The target is a pyridoxamine 5'-phosphate oxidase N-terminal domain-containing protein.

Target sequence: MPITNSDFGQALDRIGQGKHVSLTTFRKSGRPVSTPVGSLVHDGTLYALTAPDTGKVKRIRNNPQITIAPCAMNGTVPPGAPTATGTARLLDETSTAQVQDLMERRFCMYRLVRLVDRVLHRERPLIAIAITG

Starting nanobody, numbered sequentially: QVQLVETGGGLVQPGGSLRLSCTASGFTFSDYPMHWVRQAPGKGLEWLSSIDKKGSSTSYADSVKGRFTISRDNAKNTLYLQMNSLQPDDTAVYFCARDPYDEGQLGMDYWGQGTQVTVSS

All structures and binding outcomes here are computer predictions, not measurements.

## Variant 1: Ser50 and Gln105

The starting nanobody is our first template (the best design so far), and has no reliable pose from which to read contacts. Is it improved by changing serine 50 to valine in CDR2 and glutamine 105 to threonine in CDR3?

Result: It appears not; predicted binding worsens. The pose remains uncertain, leaving the drop unexplained.

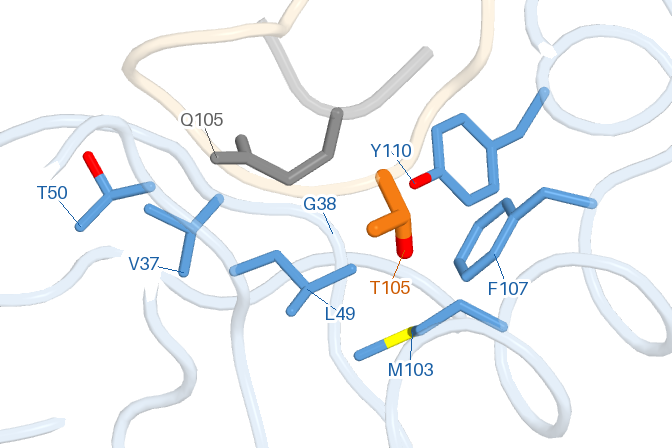
Glutamine 105 to threonine, with the old side chain gray, the new one orange, and target residues including Met103, Phe107 and Tyr110 blue. Dashes in these pictures mark polar contacts in a single prediction; the description keeps to bonds found in a majority of the models.

## Variant 2: Ser59, Asp99 and Tyr101

Should serine 59 to glycine in CDR2, with aspartate 99 to glycine and tyrosine 101 to phenylalanine in CDR3, go into affinity maturation?

Result: No; together they undermine predicted binding. The glycines may loosen the loops, but there is no dependable pose to check.

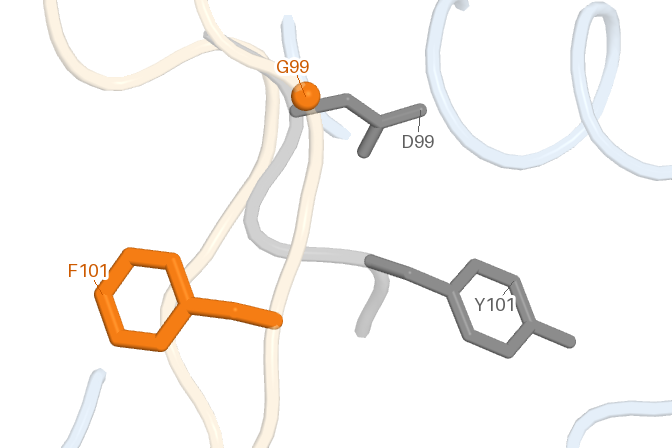
Tyrosine 101 to phenylalanine and aspartate 99 to glycine, with the old binder overlaid on the new pose and no target residue close enough to draw.

## Variant 3: Pro33, Tyr101 and Gln105

Is it deleterious to change proline 33 to leucine in CDR1, along with tyrosine 101 to leucine and glutamine 105 to phenylalanine?

Result: No, the set is predicted to be roughly neutral. The added hydrophobicity does not settle the pose, and the template stays.

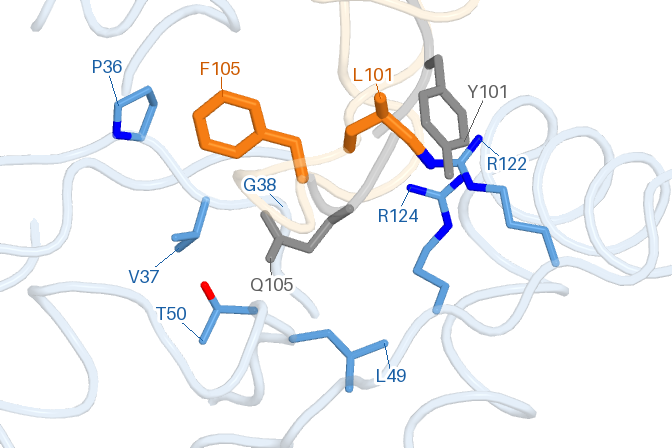
Glutamine 105 to phenylalanine and tyrosine 101 to leucine, with target residues including Val37, Leu49 and Arg124.

## Variant 4: Ser50, Tyr101 and Glu103

Would the nanobody bind better or worse after changing serine 50 to lysine, tyrosine 101 to phenylalanine and CDR3's glutamate 103 to serine?

Result: Worse, according to the prediction. There are still no trustworthy contacts to explain why.

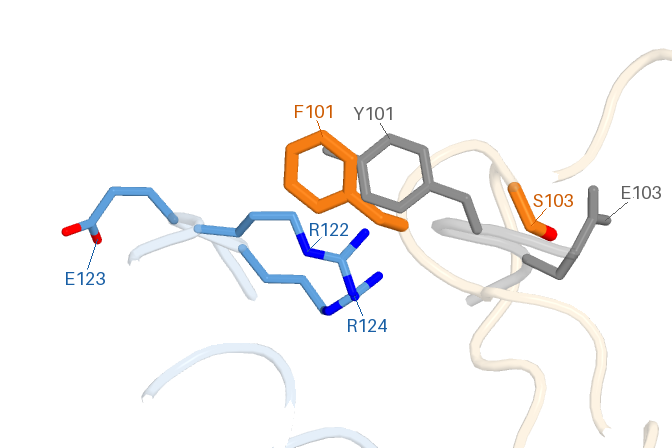
Tyrosine 101 to phenylalanine and glutamate 103 to serine, with target Arg122, Glu123 and Arg124.

## Variant 5: Pro100

How does changing proline 100 to asparagine in CDR3 alter the interaction?

Result: The predicted interaction is enhanced, and this becomes the template. A credible pose emerges, with Asn100 just grazing target Arg124. So faint a contact suggests the benefit comes from freeing the backbone of proline's ring.

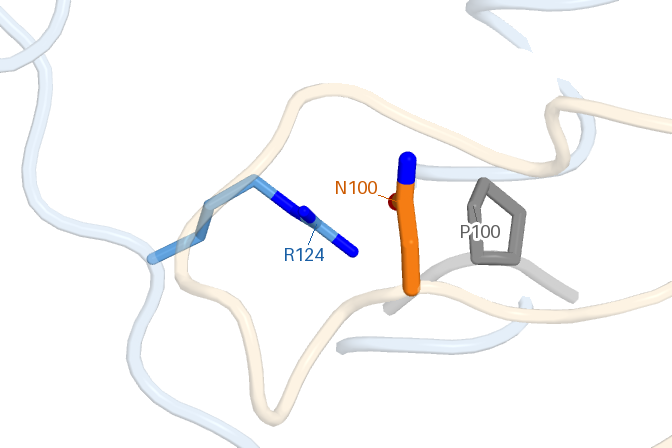
Proline 100 to asparagine, with target Arg124.

## Variant 6: Ser50, Tyr101 and Gly107

Binder Ser50 rests against target Leu120, while Gly107 in CDR3 brushes target Val113 and Arg124. Binder Tyr101 lies along the target's Arg122–Arg124 loop, hydrogen bonding to its backbone at Glu123. With serine 50 to tyrosine, tyrosine 101 to methionine and glycine 107 to aspartate, does the variant bind less well than the template?

Result: Yes, far less well in the prediction, and the pose becomes unreliable. Crowding at 50 or 107 could be responsible, as could losing tyrosine's hydrogen bond.

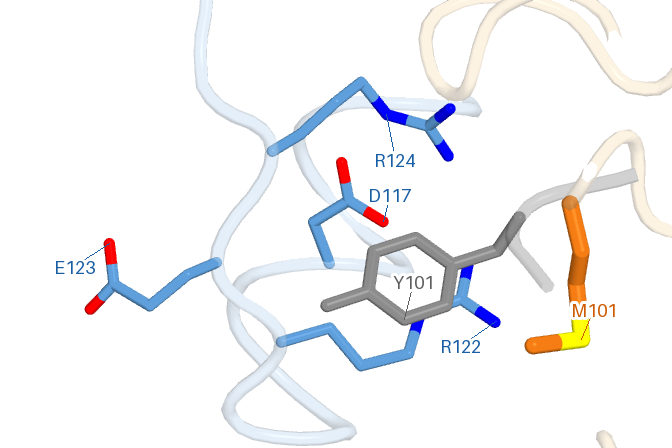
Tyrosine 101 to methionine, overlaid on the earlier pose, with target Asp117, Arg122, Glu123 and Arg124.

## Variant 7: Asp102 and Gly104

Neither of these CDR3 residues touches the target consistently. Is the binder improved by changing aspartate 102 to arginine and glycine 104 to proline?

Result: It appears not; modelled binding worsens and no clear pose remains. The old contacts do not explain this.

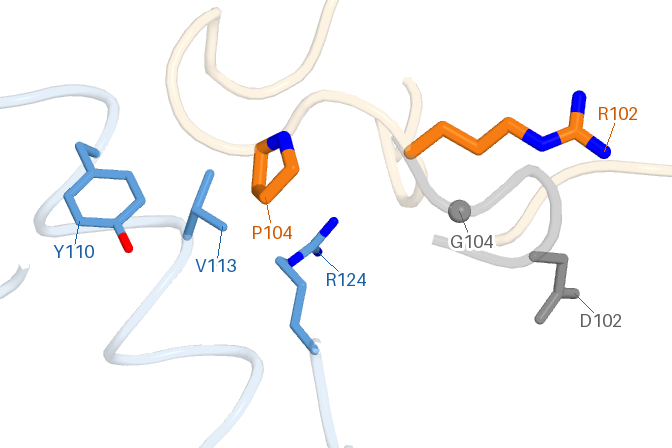
Aspartate 102 to arginine and glycine 104 to proline, overlaid on the earlier pose, with target Tyr110, Val113 and Arg124.

## Variant 8: Leu106

In CDR3, Leu106 sits against target Leu126. Should leucine 106 to glycine go into affinity maturation?

Result: Optional; predicted binding seems unaffected, and the template keeps leucine. Gly106 only skims target Val113 and Arg124, and framework Leu45 loses contact with target Leu112. The side chain at 106 apparently contributes little in this pose.

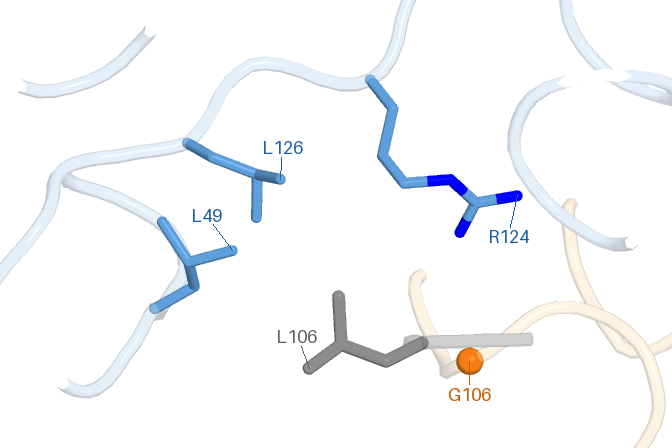
Leucine 106 to glycine, with target Leu49, Arg124 and Leu126.

## Variant 9: Leu106 again

At the same spot beside target Leu126, is leucine 106 to phenylalanine deleterious?

Result: Yes, it is predicted to be strongly deleterious, leaving no convincing pose. Since glycine is tolerated, the likely problem is too little room for a rigid ring.

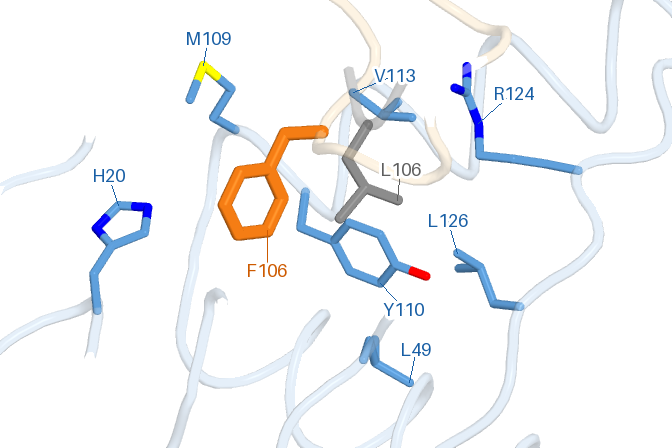
Leucine 106 to phenylalanine, overlaid on the earlier pose, with target residues including Leu49, Tyr110 and Leu126.

## Variant 10: Ser59 and Tyr101

Binder Ser59 lightly touches target Val119 and Leu120, while Tyr101 holds the target's Arg122–Arg124 loop. Would binding be better or worse after serine 59 to isoleucine and tyrosine 101 to tryptophan?

Result: Much worse, the model predicts, with no settled pose. Tryptophan is bulkier and lacks tyrosine's hydroxyl, which may spoil the loop contact, though isoleucine could share the blame.

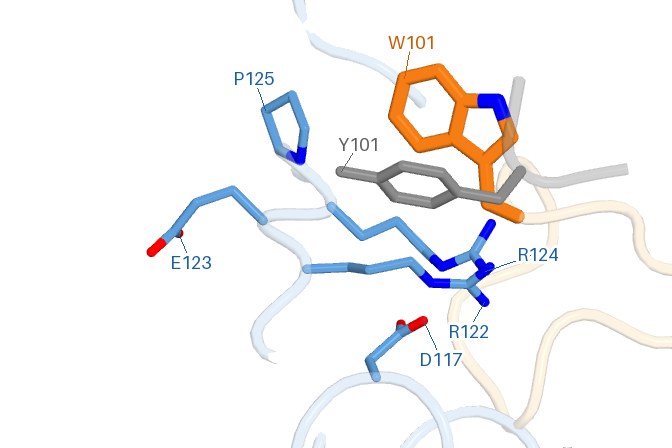
Tyrosine 101 to tryptophan, overlaid on the earlier pose, with target residues including Arg122, Glu123 and Arg124.

## Variant 11: Asp102, Gln105 and Met108

In CDR3, Asp102 has no steady partner, Gln105's backbone hydrogen bonds to target Arg124, and Met108 leans on target Leu112 and Val116. How do aspartate 102 to arginine, glutamine 105 to valine and methionine 108 to phenylalanine alter the interaction?

Result: The computed interaction is enhanced, and all three enter the template. The pose shifts. Arg102 forms a salt bridge with target Asp53 and hydrogen bonds to the target backbone at Ala51 and Asp53. Val105 nestles among target Gly38, Met103, Phe107 and Tyr110, and Phe108 covers target Leu112, Val113 and Val116.

Elsewhere, binder Asp99 and Glu103 gain salt bridges to target Arg124 and Lys56 respectively, while binder Leu106 leaves target Leu126. Charge pairing and hydrophobic burial probably both help, but no single change can take the credit.

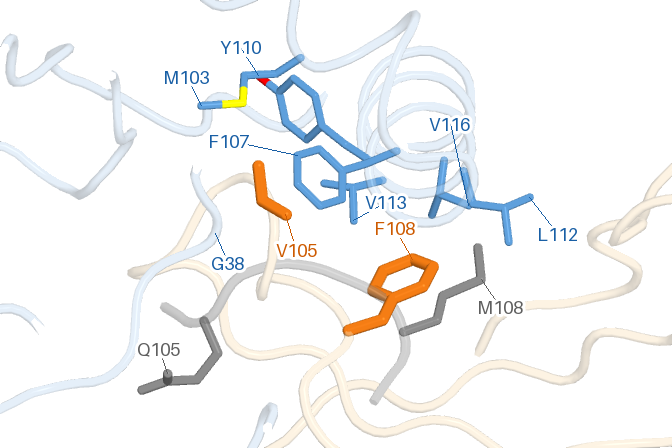
Methionine 108 to phenylalanine and glutamine 105 to valine, with target residues including Phe107, Tyr110, Leu112 and Val113.

## Variant 12: Phe108

Binder Phe108 spans Leu112, Val113 and Val116 on a target helix. Does changing phenylalanine 108 to valine make it bind less well than the template?

Result: Yes, predicted binding falls sharply and the pose becomes uncertain. Valine is probably too short for a hydrophobic patch that both methionine and phenylalanine reach.

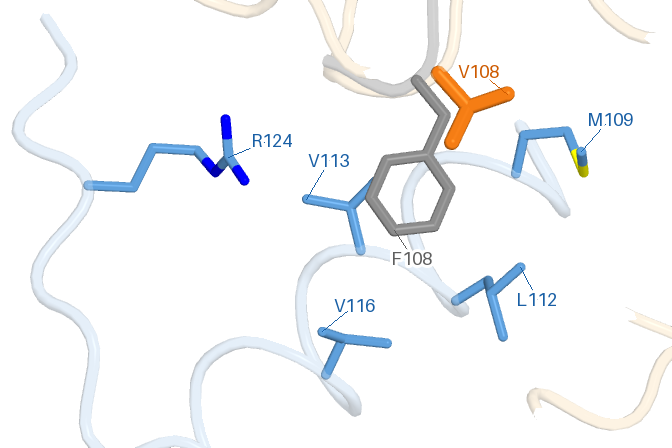
Phenylalanine 108 to valine, with target residues including Leu112, Val113 and Val116.

## Variant 13: Ser50, Ser59 and Gly107

Binder Ser50 meets target Leu120, Ser59 grazes target Val119 and Leu120, and Gly107 brushes target Val113 and Arg124. Is the binder improved by serine 50 to alanine, serine 59 to leucine and glycine 107 to aspartate?

Result: It appears not; modelled binding worsens greatly, with no reliable pose. Asp107, shared with variant 6, may force a charge into a tight space, but it is never tested alone.

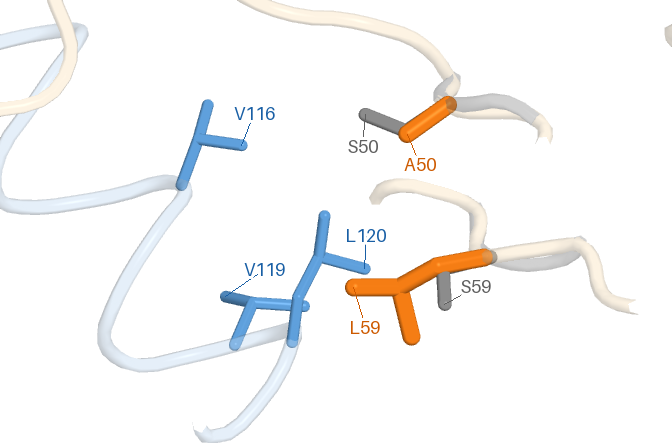
Serine 59 to leucine and serine 50 to alanine, overlaid on the earlier pose, with target Val116, Val119 and Leu120.

## Variant 14: Pro33

Binder Pro33 makes only glancing contact with target Arg122. Should proline 33 to methionine go into affinity maturation?

Result: Yes; it gives predicted binding a large boost and joins the template. Met33 presses against target Leu120, although binder Asp99 loses its salt bridge to target Arg124. The long, flexible side chain probably covers hydrophobic surface that proline cannot reach.

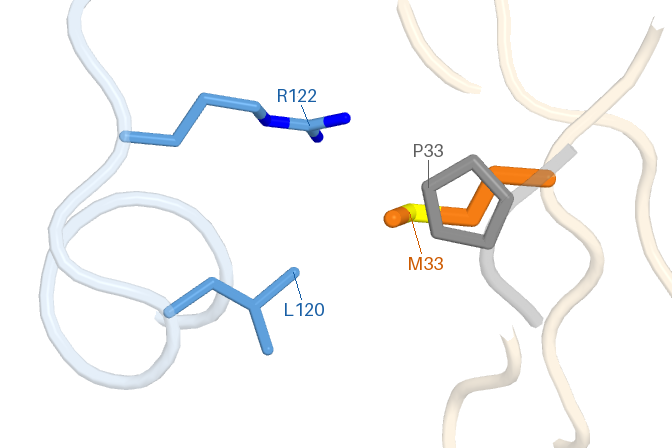
Proline 33 to methionine, with target Leu120 and Arg122.

## Variant 15: Lys54 and Gly104

Lys54 in CDR2 has no lasting target contact, and binder Gly104 skims target Leu49, Tyr110, Val113 and Leu126. Are lysine 54 to serine and glycine 104 to proline deleterious?

Result: No; the pair is predicted to be advantageous and is kept. Pro104 fits against target Tyr110, Arg124 and Leu126, while Ser54 finds no steady partner. Among other adjustments, binder Leu45 gains contact with target Met109, and binder Phe108 loses target Val116.

Proline may fill space and stiffen the loop, though its effect is not isolated. Arg102 and Pro104 together lower predicted binding in variant 7, so their value seems to depend on the surrounding sequence and pose.

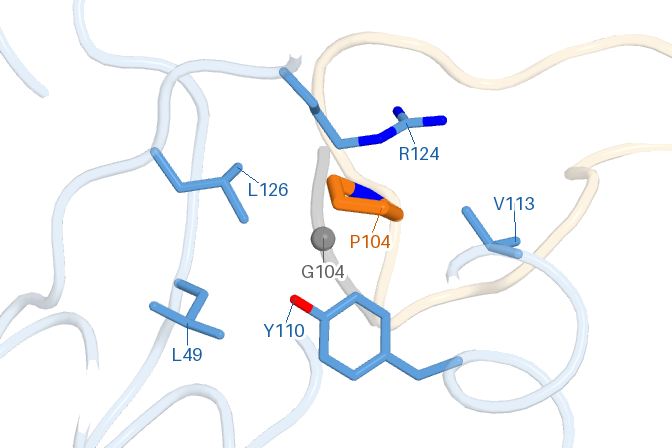
Glycine 104 to proline, with target residues including Tyr110, Arg124 and Leu126.

## What this target wants

Variant 15 is the best design overall, with a confidently modelled interface and far better predicted binding than the start.

Final sequence: QVQLVETGGGLVQPGGSLRLSCTASGFTFSDYMMHWVRQAPGKGLEWLSSIDKSGSSTSYADSVKGRFTISRDNAKNTLYLQMNSLQPDDTAVYFCARDNYREPVLGFDYWGQGTQVTVSS

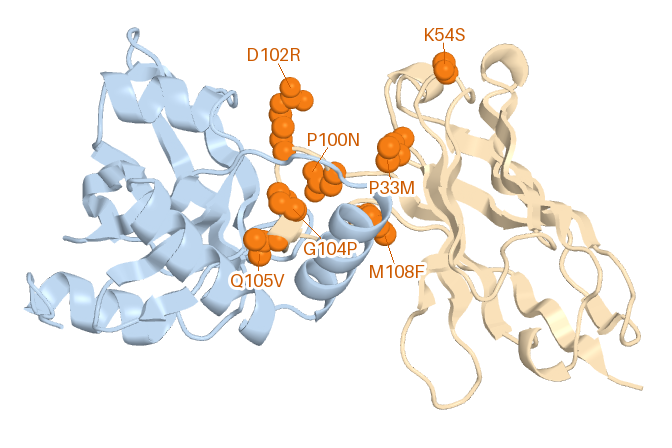
The final complex, with the target pale blue, the binder pale orange and side chains that differ from the start as orange spheres.

The predictions favor hydrophobic side chains against the target's helices. Binder Pro104 and Val105 gather around target Tyr110, the large Phe108 covers target Leu112 and Val113, and Met33 joins framework Trp47 on target Leu120.

They also favor matched polar groups, with binder Asp99, Arg102 and Glu103 pairing with target Arg122, Asp53 and Lys56 respectively. Along the target's Arg122–Arg124 loop, they prefer asparagine over proline at binder position 100 and retain tyrosine at 101.

In the templates tested, they argue against valine at binder position 108 and phenylalanine at 106. Aspartate at 107 and replacements for Ser50, Ser59 or Tyr101 also look risky, although that evidence comes only from combined changes.